# Fitting a Helical Minibinder to an RlpA-like Barrel

A surface that mixes aromatic rings, acidic side chains and exposed backbone poses a chemical problem: a binder must cover the nonpolar parts while replacing the hydrogen bonds that the polar parts make with water. The surface here belonged to an RlpA-like double-psi beta-barrel domain-containing protein from Agaricomycetidae, and the binder was a helical miniprotein of 75 residues. All structures were computed, and their consequences for binding are predictions that no experiment has checked.

Target sequence: MVAKVLRGLTFVLSVSFWSTGVLGALEDINEIQSRDVPTPGQPVSGGFATYFSQNGLAGACGQVHADSALIAAMDIAIFSNSLCGQLVRITNTQNQKNVTVAIADECSTCQNAESIDLSLGAFEAIADLEQGTVPIMWTLL

Starting binder: SLVKLHQEVKDDFRQMERLIRGGKLPSPADAAKARKIEKKFLKYYKKYSKLENSDDPADRKEMERLLKEMKKLLA

Predicted starting complex, target first:
Amino acid sequence: MVAKVLRGLTFVLSVSFWSTGVLGALEDINEIQSRDVPTPGQPVSGGFATYFSQNGLAGACGQVHADSALIAAMDIAIFSNSLCGQLVRITNTQNQKNVTVAIADECSTCQNAESIDLSLGAFEAIADLEQGTVPIMWTLL
Amino acid sequence: SLVKLHQEVKDDFRQMERLIRGGKLPSPADAAKARKIEKKFLKYYKKYSKLENSDDPADRKEMERLLKEMKKLLA
Repeated sequence: MVAKVLRGLTFVLSVSFWSTGVLGALEDINEIQSRDVPTPGQPVSGGFATYFSQNGLAGACGQVHADSALIAAMDIAIFSNSLCGQLVRITNTQNQKNVTVAIADECSTCQNAESIDLSLGAFEAIADLEQGTVPIMWTLL
Repeated sequence: SLVKLHQEVKDDFRQMERLIRGGKLPSPADAAKARKIEKKFLKYYKKYSKLENSDDPADRKEMERLLKEMKKLLA
């Protein structure tokens, strides 16, 4: 199925590749699985930060990073490869510490779409590892 | 500790996830088995994550039970 632009004029000779009703909702093919990517600069609340180790494994963006690198894995509802390398400012709402990280992976174990899994270095910048999980807000830059 | 067990479970799962996504499993049958395990793991993990922010001792004990089940599943 093609984009809505192919819905074009309802009056084409043969009806074979278009129809007024063929494209269901707007943007239906590419948005069947909605991505809830927030607007840059708009704060996101209700999520939690956790952490992961790289262990020499490449993330969804294709690169291996040291555990000290400031990177994040975004929830699968948000993540797409177009986000790779984009910056996120994350604030721990319990202590107001913040860190800026680059998106480098997707997270299938995140608690919700507003949650972020952080490299060890990034998590340690805003929390003690013994906490395991802390509430956050964040902004896509 | 609970945090340590949690991290061990996540590390094990991350390794499996990379094998599945990278197509590095030896056969289609192994791939199907791994995807079945992945689906079951994520079901348990969703239950775990709903409890993750609770201070209730019963919830903390259930979290430990779920993590142990997930570690067993990935073994």

Each mutant was made from the best design so far, called the running best, and compared with it. Edits always refer to the binder.

## The first helix and the target's loops

The first mutant, R18Q with S49D, left the binder weaker by prediction. In the first helix, Arg18 had lain against target Leu57, hydrogen-bonded to the backbone of target Ala58 and formed a salt bridge with target Asp105. Neutral glutamine kept only the leucine contact. In the second helix, Ser49 had rested on target Gln111, which aspartate merely grazed. The lost charge pair was a plausible cause, but the edits were not separated and the binder also shifted.

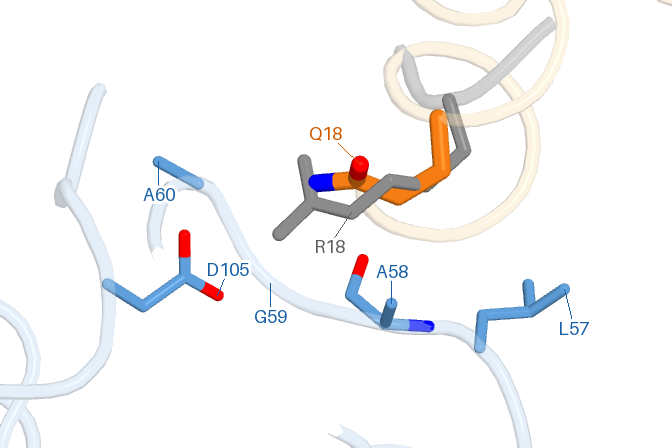
R18Q near target Leu57, Ala58 and Asp105, with the old side chain in gray, the new one in orange and target residues in blue. Only one of the repeated predictions is pictured each time, with dashes for its possible hydrogen bonds; only those that persist from model to model count as bonds in the text.

The G22Q variant looked, in the model, like a better binder than the running best. Gly22, at the end of the first helix, had made no lasting contact. Glutamine reached the backbone of target Ala58, taking over a hydrogen-bonding role that Arg18 gave up as the binder moved. Its long polar side chain probably suited this exposed loop backbone. G22Q was carried forward.

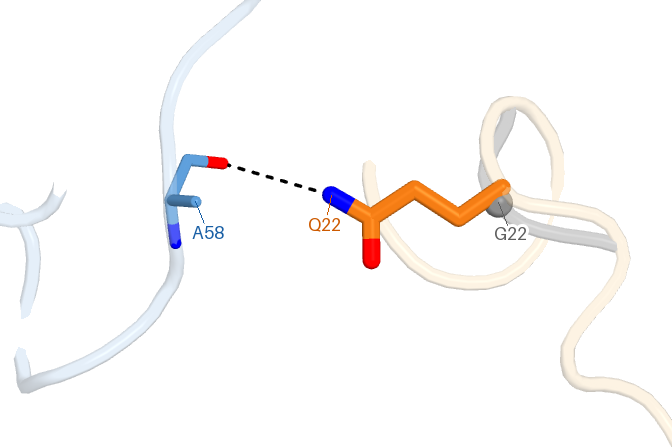
G22Q beside target Ala58, with the old binder laid onto the new pose.

As a variant of the running best, F13M with R18K was predicted to be a far weaker binder. Phe13, in the first helix, had covered target Thr109, while Arg18 still met target Leu57 and Asp105. No reliable binding arrangement emerged. Although both edits appear conservative, methionine lacks a flat ring and lysine lacks arginine's broad guanidinium group, and either difference could have mattered.

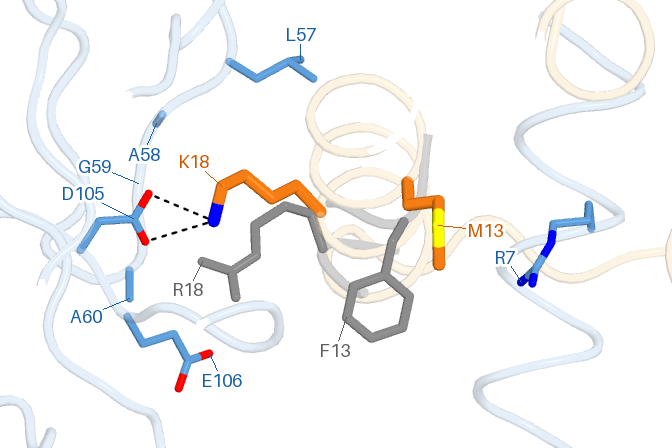
R18K and F13M, with target residues including Leu57, Asp105 and Glu106.

## Along the two helices and their connecting loop

In silico, V3P lowered affinity sharply. Val3, near the start of the first helix, had sat against target Gly132, and the proline mutant could not be placed with confidence. Proline restricts the backbone and has no amide hydrogen, but the contacts did not establish why this design suffered so much.

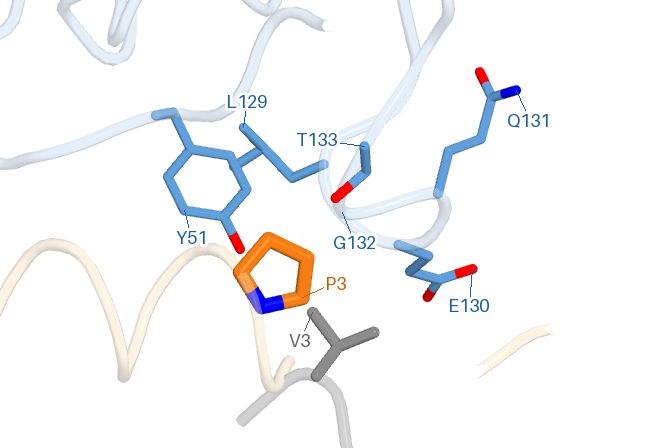
V3P laid onto the earlier design's pose, near target Glu130 and Gly132.

R14I with D30E left a much weaker predicted binder, with no dependable placement on the target. Arg14, midway along the first helix, had touched target Phe52 and paired with target Asp105, whereas Asp30 in the second helix had no steady partner. Isoleucine offers nothing to an acidic neighbor, which made R14I the likelier cause, although it was not tested alone.

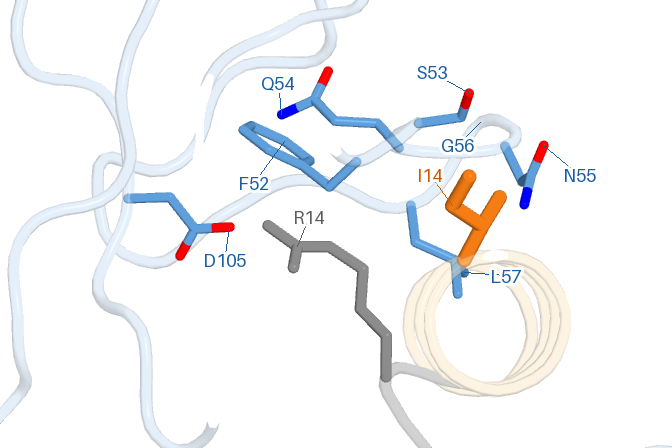
R14I laid onto the earlier design's pose, near target Phe52 and Asp105.

The K24Y variant looked far worse than the running best in the calculations. Neither lysine nor tyrosine at this loop position held a contact with the target. The binder shifted and its Asn53 lost a hydrogen bond to target Gln111, but these changes hardly explained so large an effect.

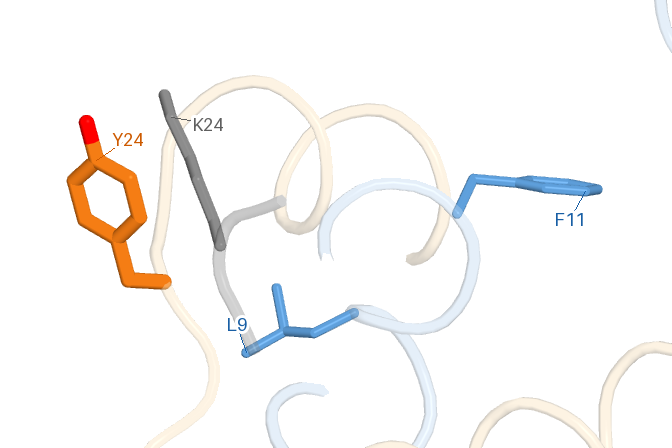
K24Y with target Leu9 and Phe11.

As a variant of the running best, V3G with Y45I was expected to bind far more weakly. Glycine removed the side chain that had touched target Gly132, and isoleucine replaced the second-helix ring that had leaned on target Thr109. No trustworthy complex resulted. Lost packing or glycine's poor helix propensity might have been responsible, and neither edit could be singled out.

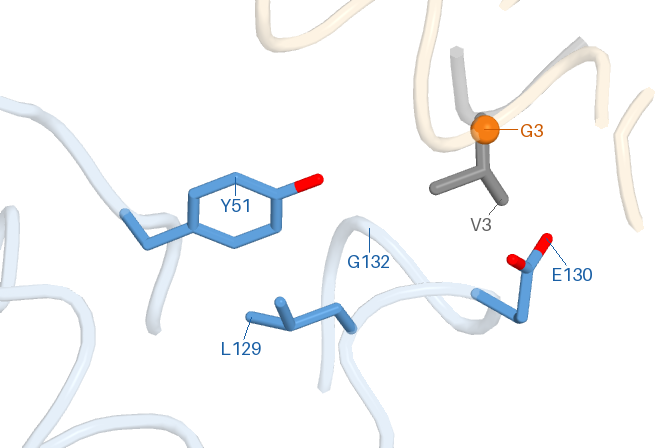
V3G near target Tyr51, Glu130 and Gly132.

In silico, F13S with A75R greatly reduced affinity and left the binding position uncertain. Ala75, at the binder's C terminus, had made no regular contact, while the small, polar serine could scarcely cover target Thr109 as Phe13 had. Both mutants lacking this ring had now fared badly, suggesting that it mattered, though each carried another edit.

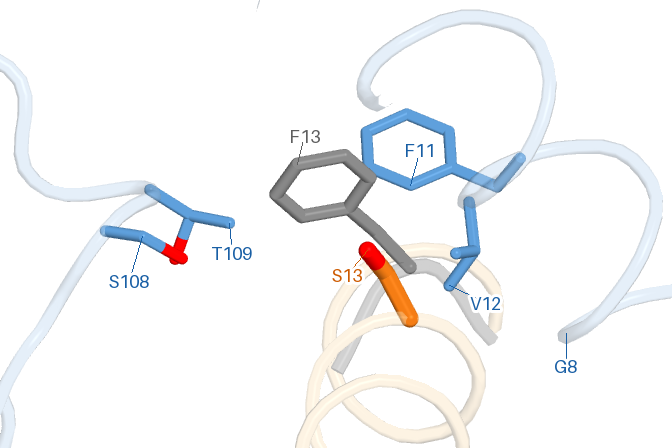
F13S with target residues including Ser108 and Thr109.

## The strands bearing target Tyr51 and Asp117

Q7V left the binder much weaker by prediction. Gln7, in the first helix, had packed against target Tyr51 and hydrogen-bonded to its backbone. The valine mutant had no well-defined binding mode. Short and beta-branched, valine probably gave up the hydrogen bond without reaching far enough to supply packing in its place.

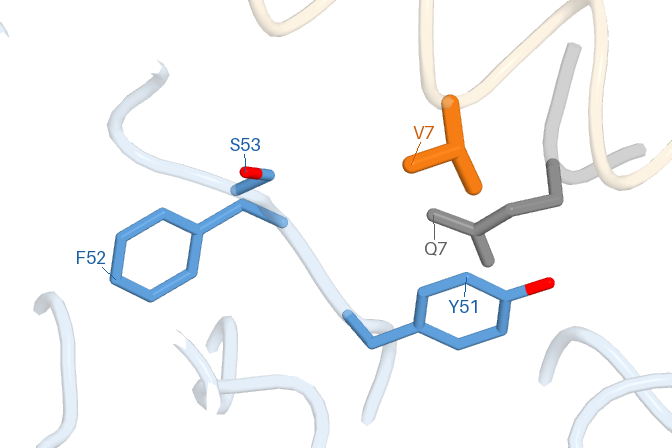
Q7V beside target Tyr51, Phe52 and Ser53.

The Q7F variant looked like a better binder than the running best when modeled. Phenylalanine also gave up the hydrogen bond, but it spread across target Tyr51, Phe52 and Ser53. The binder shifted, and its Asp11 gained a hydrogen bond to target Asn55. Taken with valine, this suggested that a broad ring could repay the loss of a polar contact where a small hydrophobic group could not. Q7F joined G22Q in the running best.

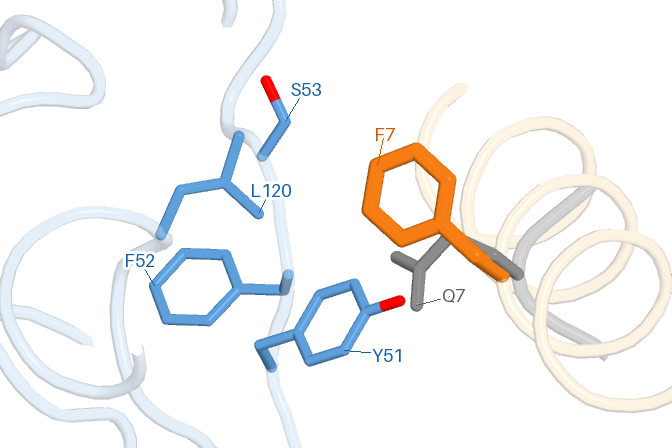
Q7F beside target Tyr51, Phe52, Ser53 and Leu120.

As a variant of the running best, K10L was predicted to be a far weaker binder and could not be positioned reliably. From the first helix, Lys10 had donated a hydrogen bond to the backbone of target Tyr51 and formed a salt bridge with target Asp117. Leucine can do neither, and it presumably left those oxygen atoms poorly satisfied.

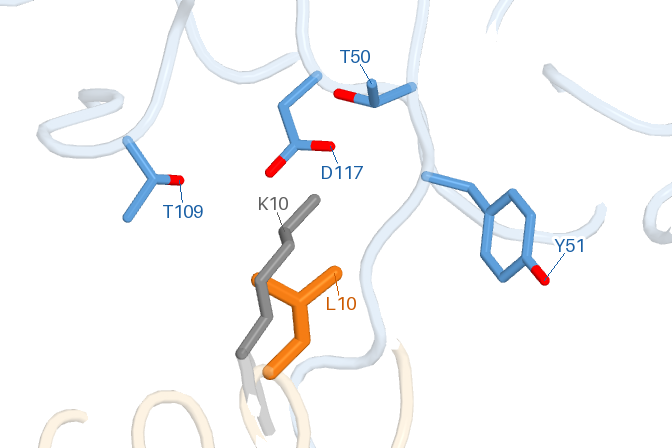
K10L laid onto the earlier design's pose, near target Tyr51 and Asp117.

In silico, R14Q with N53Q raised affinity. Arg14 had by now been touching target Phe52 and pairing with target Asp105 and Asp117. In a shifted complex, Gln14 instead hydrogen-bonded to target Thr109 and Asp117. In the loop after the second helix, Gln53 kept the packing of Asn53 on target Phe48 but lost its hydrogen bond to target Gln111.

Position 14 thus did not need a charge in this design. Comparison with isoleucine suggested that hydrogen bonding might be the real requirement, although the credit could not be divided between the edits. Both were carried forward.

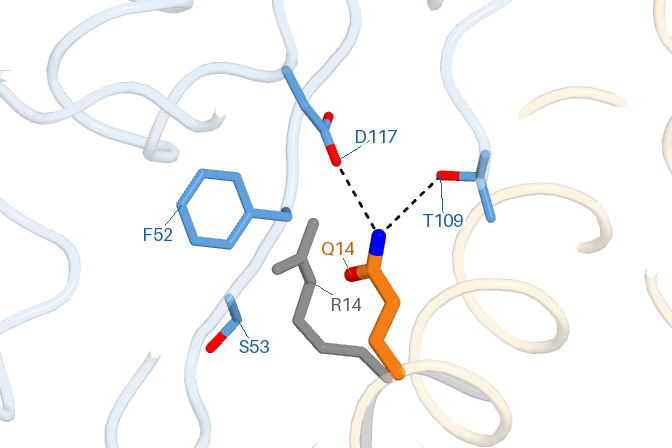
R14Q near target Phe52, Thr109 and Asp117, with the old binder laid onto the new pose.

## Across the helical face, from edge to edge

V3P with E38K left an about equally good predicted binder. Val3 now rested on target Glu130 and Gly132, and proline only brushed these and their neighbors. Position 38, in the second helix, had no steady partner with either charge. The binder moved and Lys10 gained a hydrogen bond to target Thr50, perhaps offsetting the looser packing. The running best was unchanged.

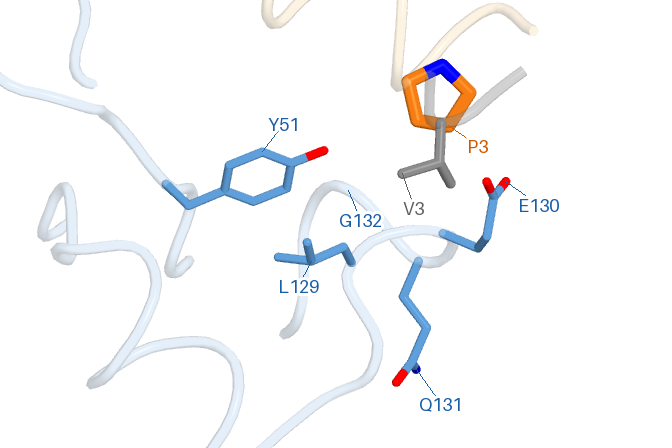
V3P near target Tyr51, Leu129, Glu130 and Gly132.

The variant combining E17D and Q22E looked far worse than the running best in the model. Glu17, in the first helix, had hydrogen-bonded to target Ser108, and the shorter aspartate lost this contact. Glu22 kept the bond to the backbone of target Ala58 and also touched target Leu57. As the binder shifted, its Leu42 left target Ser108 and its Glu52 lost a hydrogen bond to target Gln111. Lost reach at position 17 was a reasonable explanation, but the added charge at 22 could also have contributed.

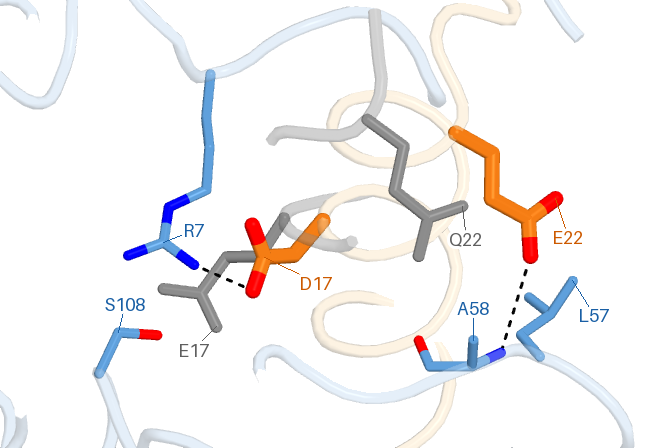
Q22E and E17D, with target residues including Leu57, Ala58 and Ser108.

As a variant of the running best, V3P alone was predicted to be an about equally effective binder, and it was not retained. Proline kept the contact with target Glu130 and lost that with target Gly132. The same edit had been very damaging earlier, so its cost depended on the rest of the design. Perhaps the interface built since then relied less on this end of the helix.

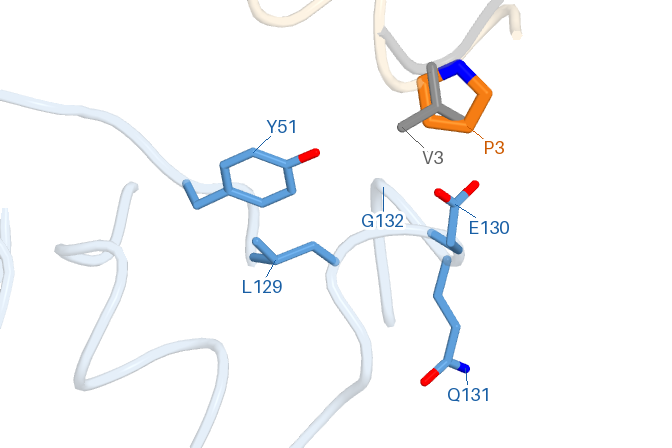
V3P beside target residues including Glu130 and Gly132.

In silico, R18A with Q53N lowered affinity steeply and gave no convincing complex. Arg18 had been packing on target Gln54 and Leu57, hydrogen-bonding to the backbone of target Ser53 and pairing with target Asp105, a reach that alanine cannot match. Gln53 had lain on target Phe48, as asparagine had in earlier designs. Suspicion therefore fell mainly on R18A, though the pairing prevented a firm assignment.

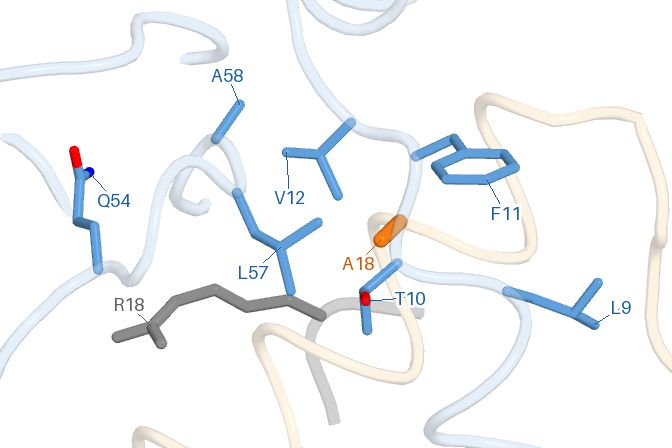
R18A laid onto the earlier design's pose, near target Gln54, Leu57 and Ala58.

K10R left the binder far weaker by prediction, with its placement unresolved. Lys10 had been lying against target Thr109 while engaging target Asp117 and the backbone of target Tyr51. Arginine preserved the charge, yet fared badly, as leucine had. The site probably required both a positive charge and the compact tip of lysine.

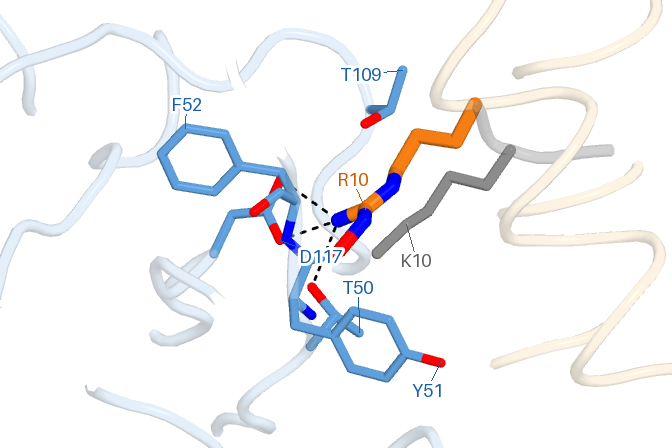
K10R near target Tyr51, Thr109 and Asp117.

The L25E variant looked much worse than the running best in the calculations. Neither residue at this loop position made a steady target contact, but the binder shifted and its Glu52 lost the hydrogen bond to target Gln111. A charge in place of leucine may have disturbed the binder's own packing, though the contacts left the cause open.

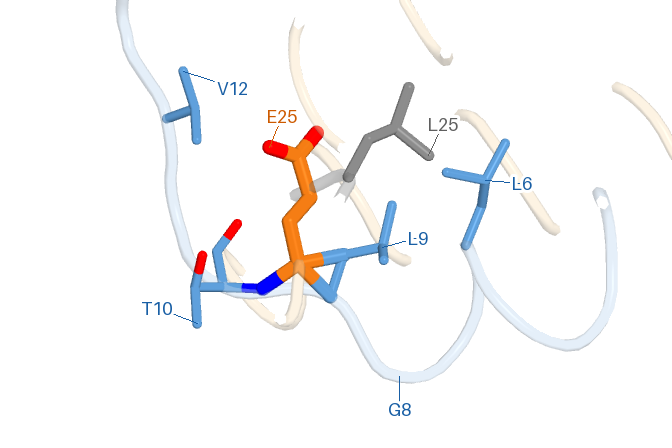
L25E with target residues including Leu6, Leu9 and Val12.

## What the target asks of a binder

The best design overall carried Q7F, R14Q, G22Q and N53Q. It was predicted to bind far better than the starting design, through a confidently modeled interface.

Final binder: SLVKLHFEVKDDFQQMERLIRQGKLPSPADAAKARKIEKKFLKYYKKYSKLEQSDDPADRKEMERLLKEMKKLLA

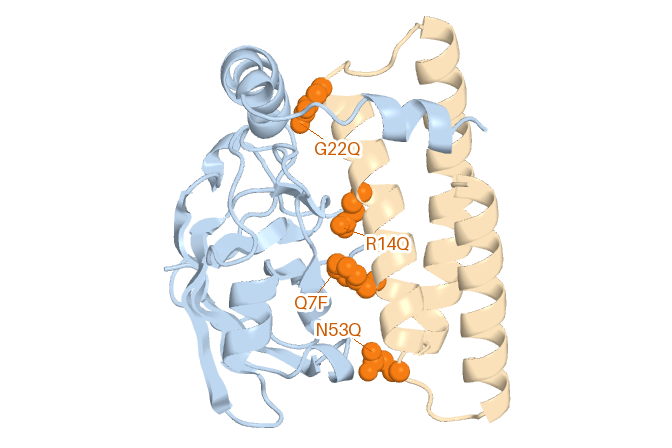
The whole final complex, with the target in pale blue, the binder in pale orange and the side chains that differ from the start as orange spheres.

The predictions favored an interface carried mainly by the first helix. The clearest preferences, from single edits, were an aromatic ring at position 7 against target Tyr51 and Phe52, lysine at 10 for target Asp117 and the Tyr51 backbone, and a long polar side chain at 22 for the target Ala58 backbone.

Paired edits pointed less firmly to glutamine at 14 between target Thr109 and Asp117, glutamate at 17 reaching target Ser108, arginine at 18 spanning target Leu57 and Asp105, and rings at 13 and 45 on target Thr109. In the final model, binder Arg21 added charge pairing with target Asp105 and Glu106, Glu52 hydrogen-bonded to target Gln111 and Thr133, and Gln53 rested on target Phe48.

The predictions argued against valine at 7, leucine or even arginine at 10, and probably any shortening at 13, 17 or 18. Proline at 3 was tolerated only in the later design and brought no gain. Tyrosine at 24 and glutamate at 25 were strongly disfavored, so even a loop with no steady target contact was not free to vary.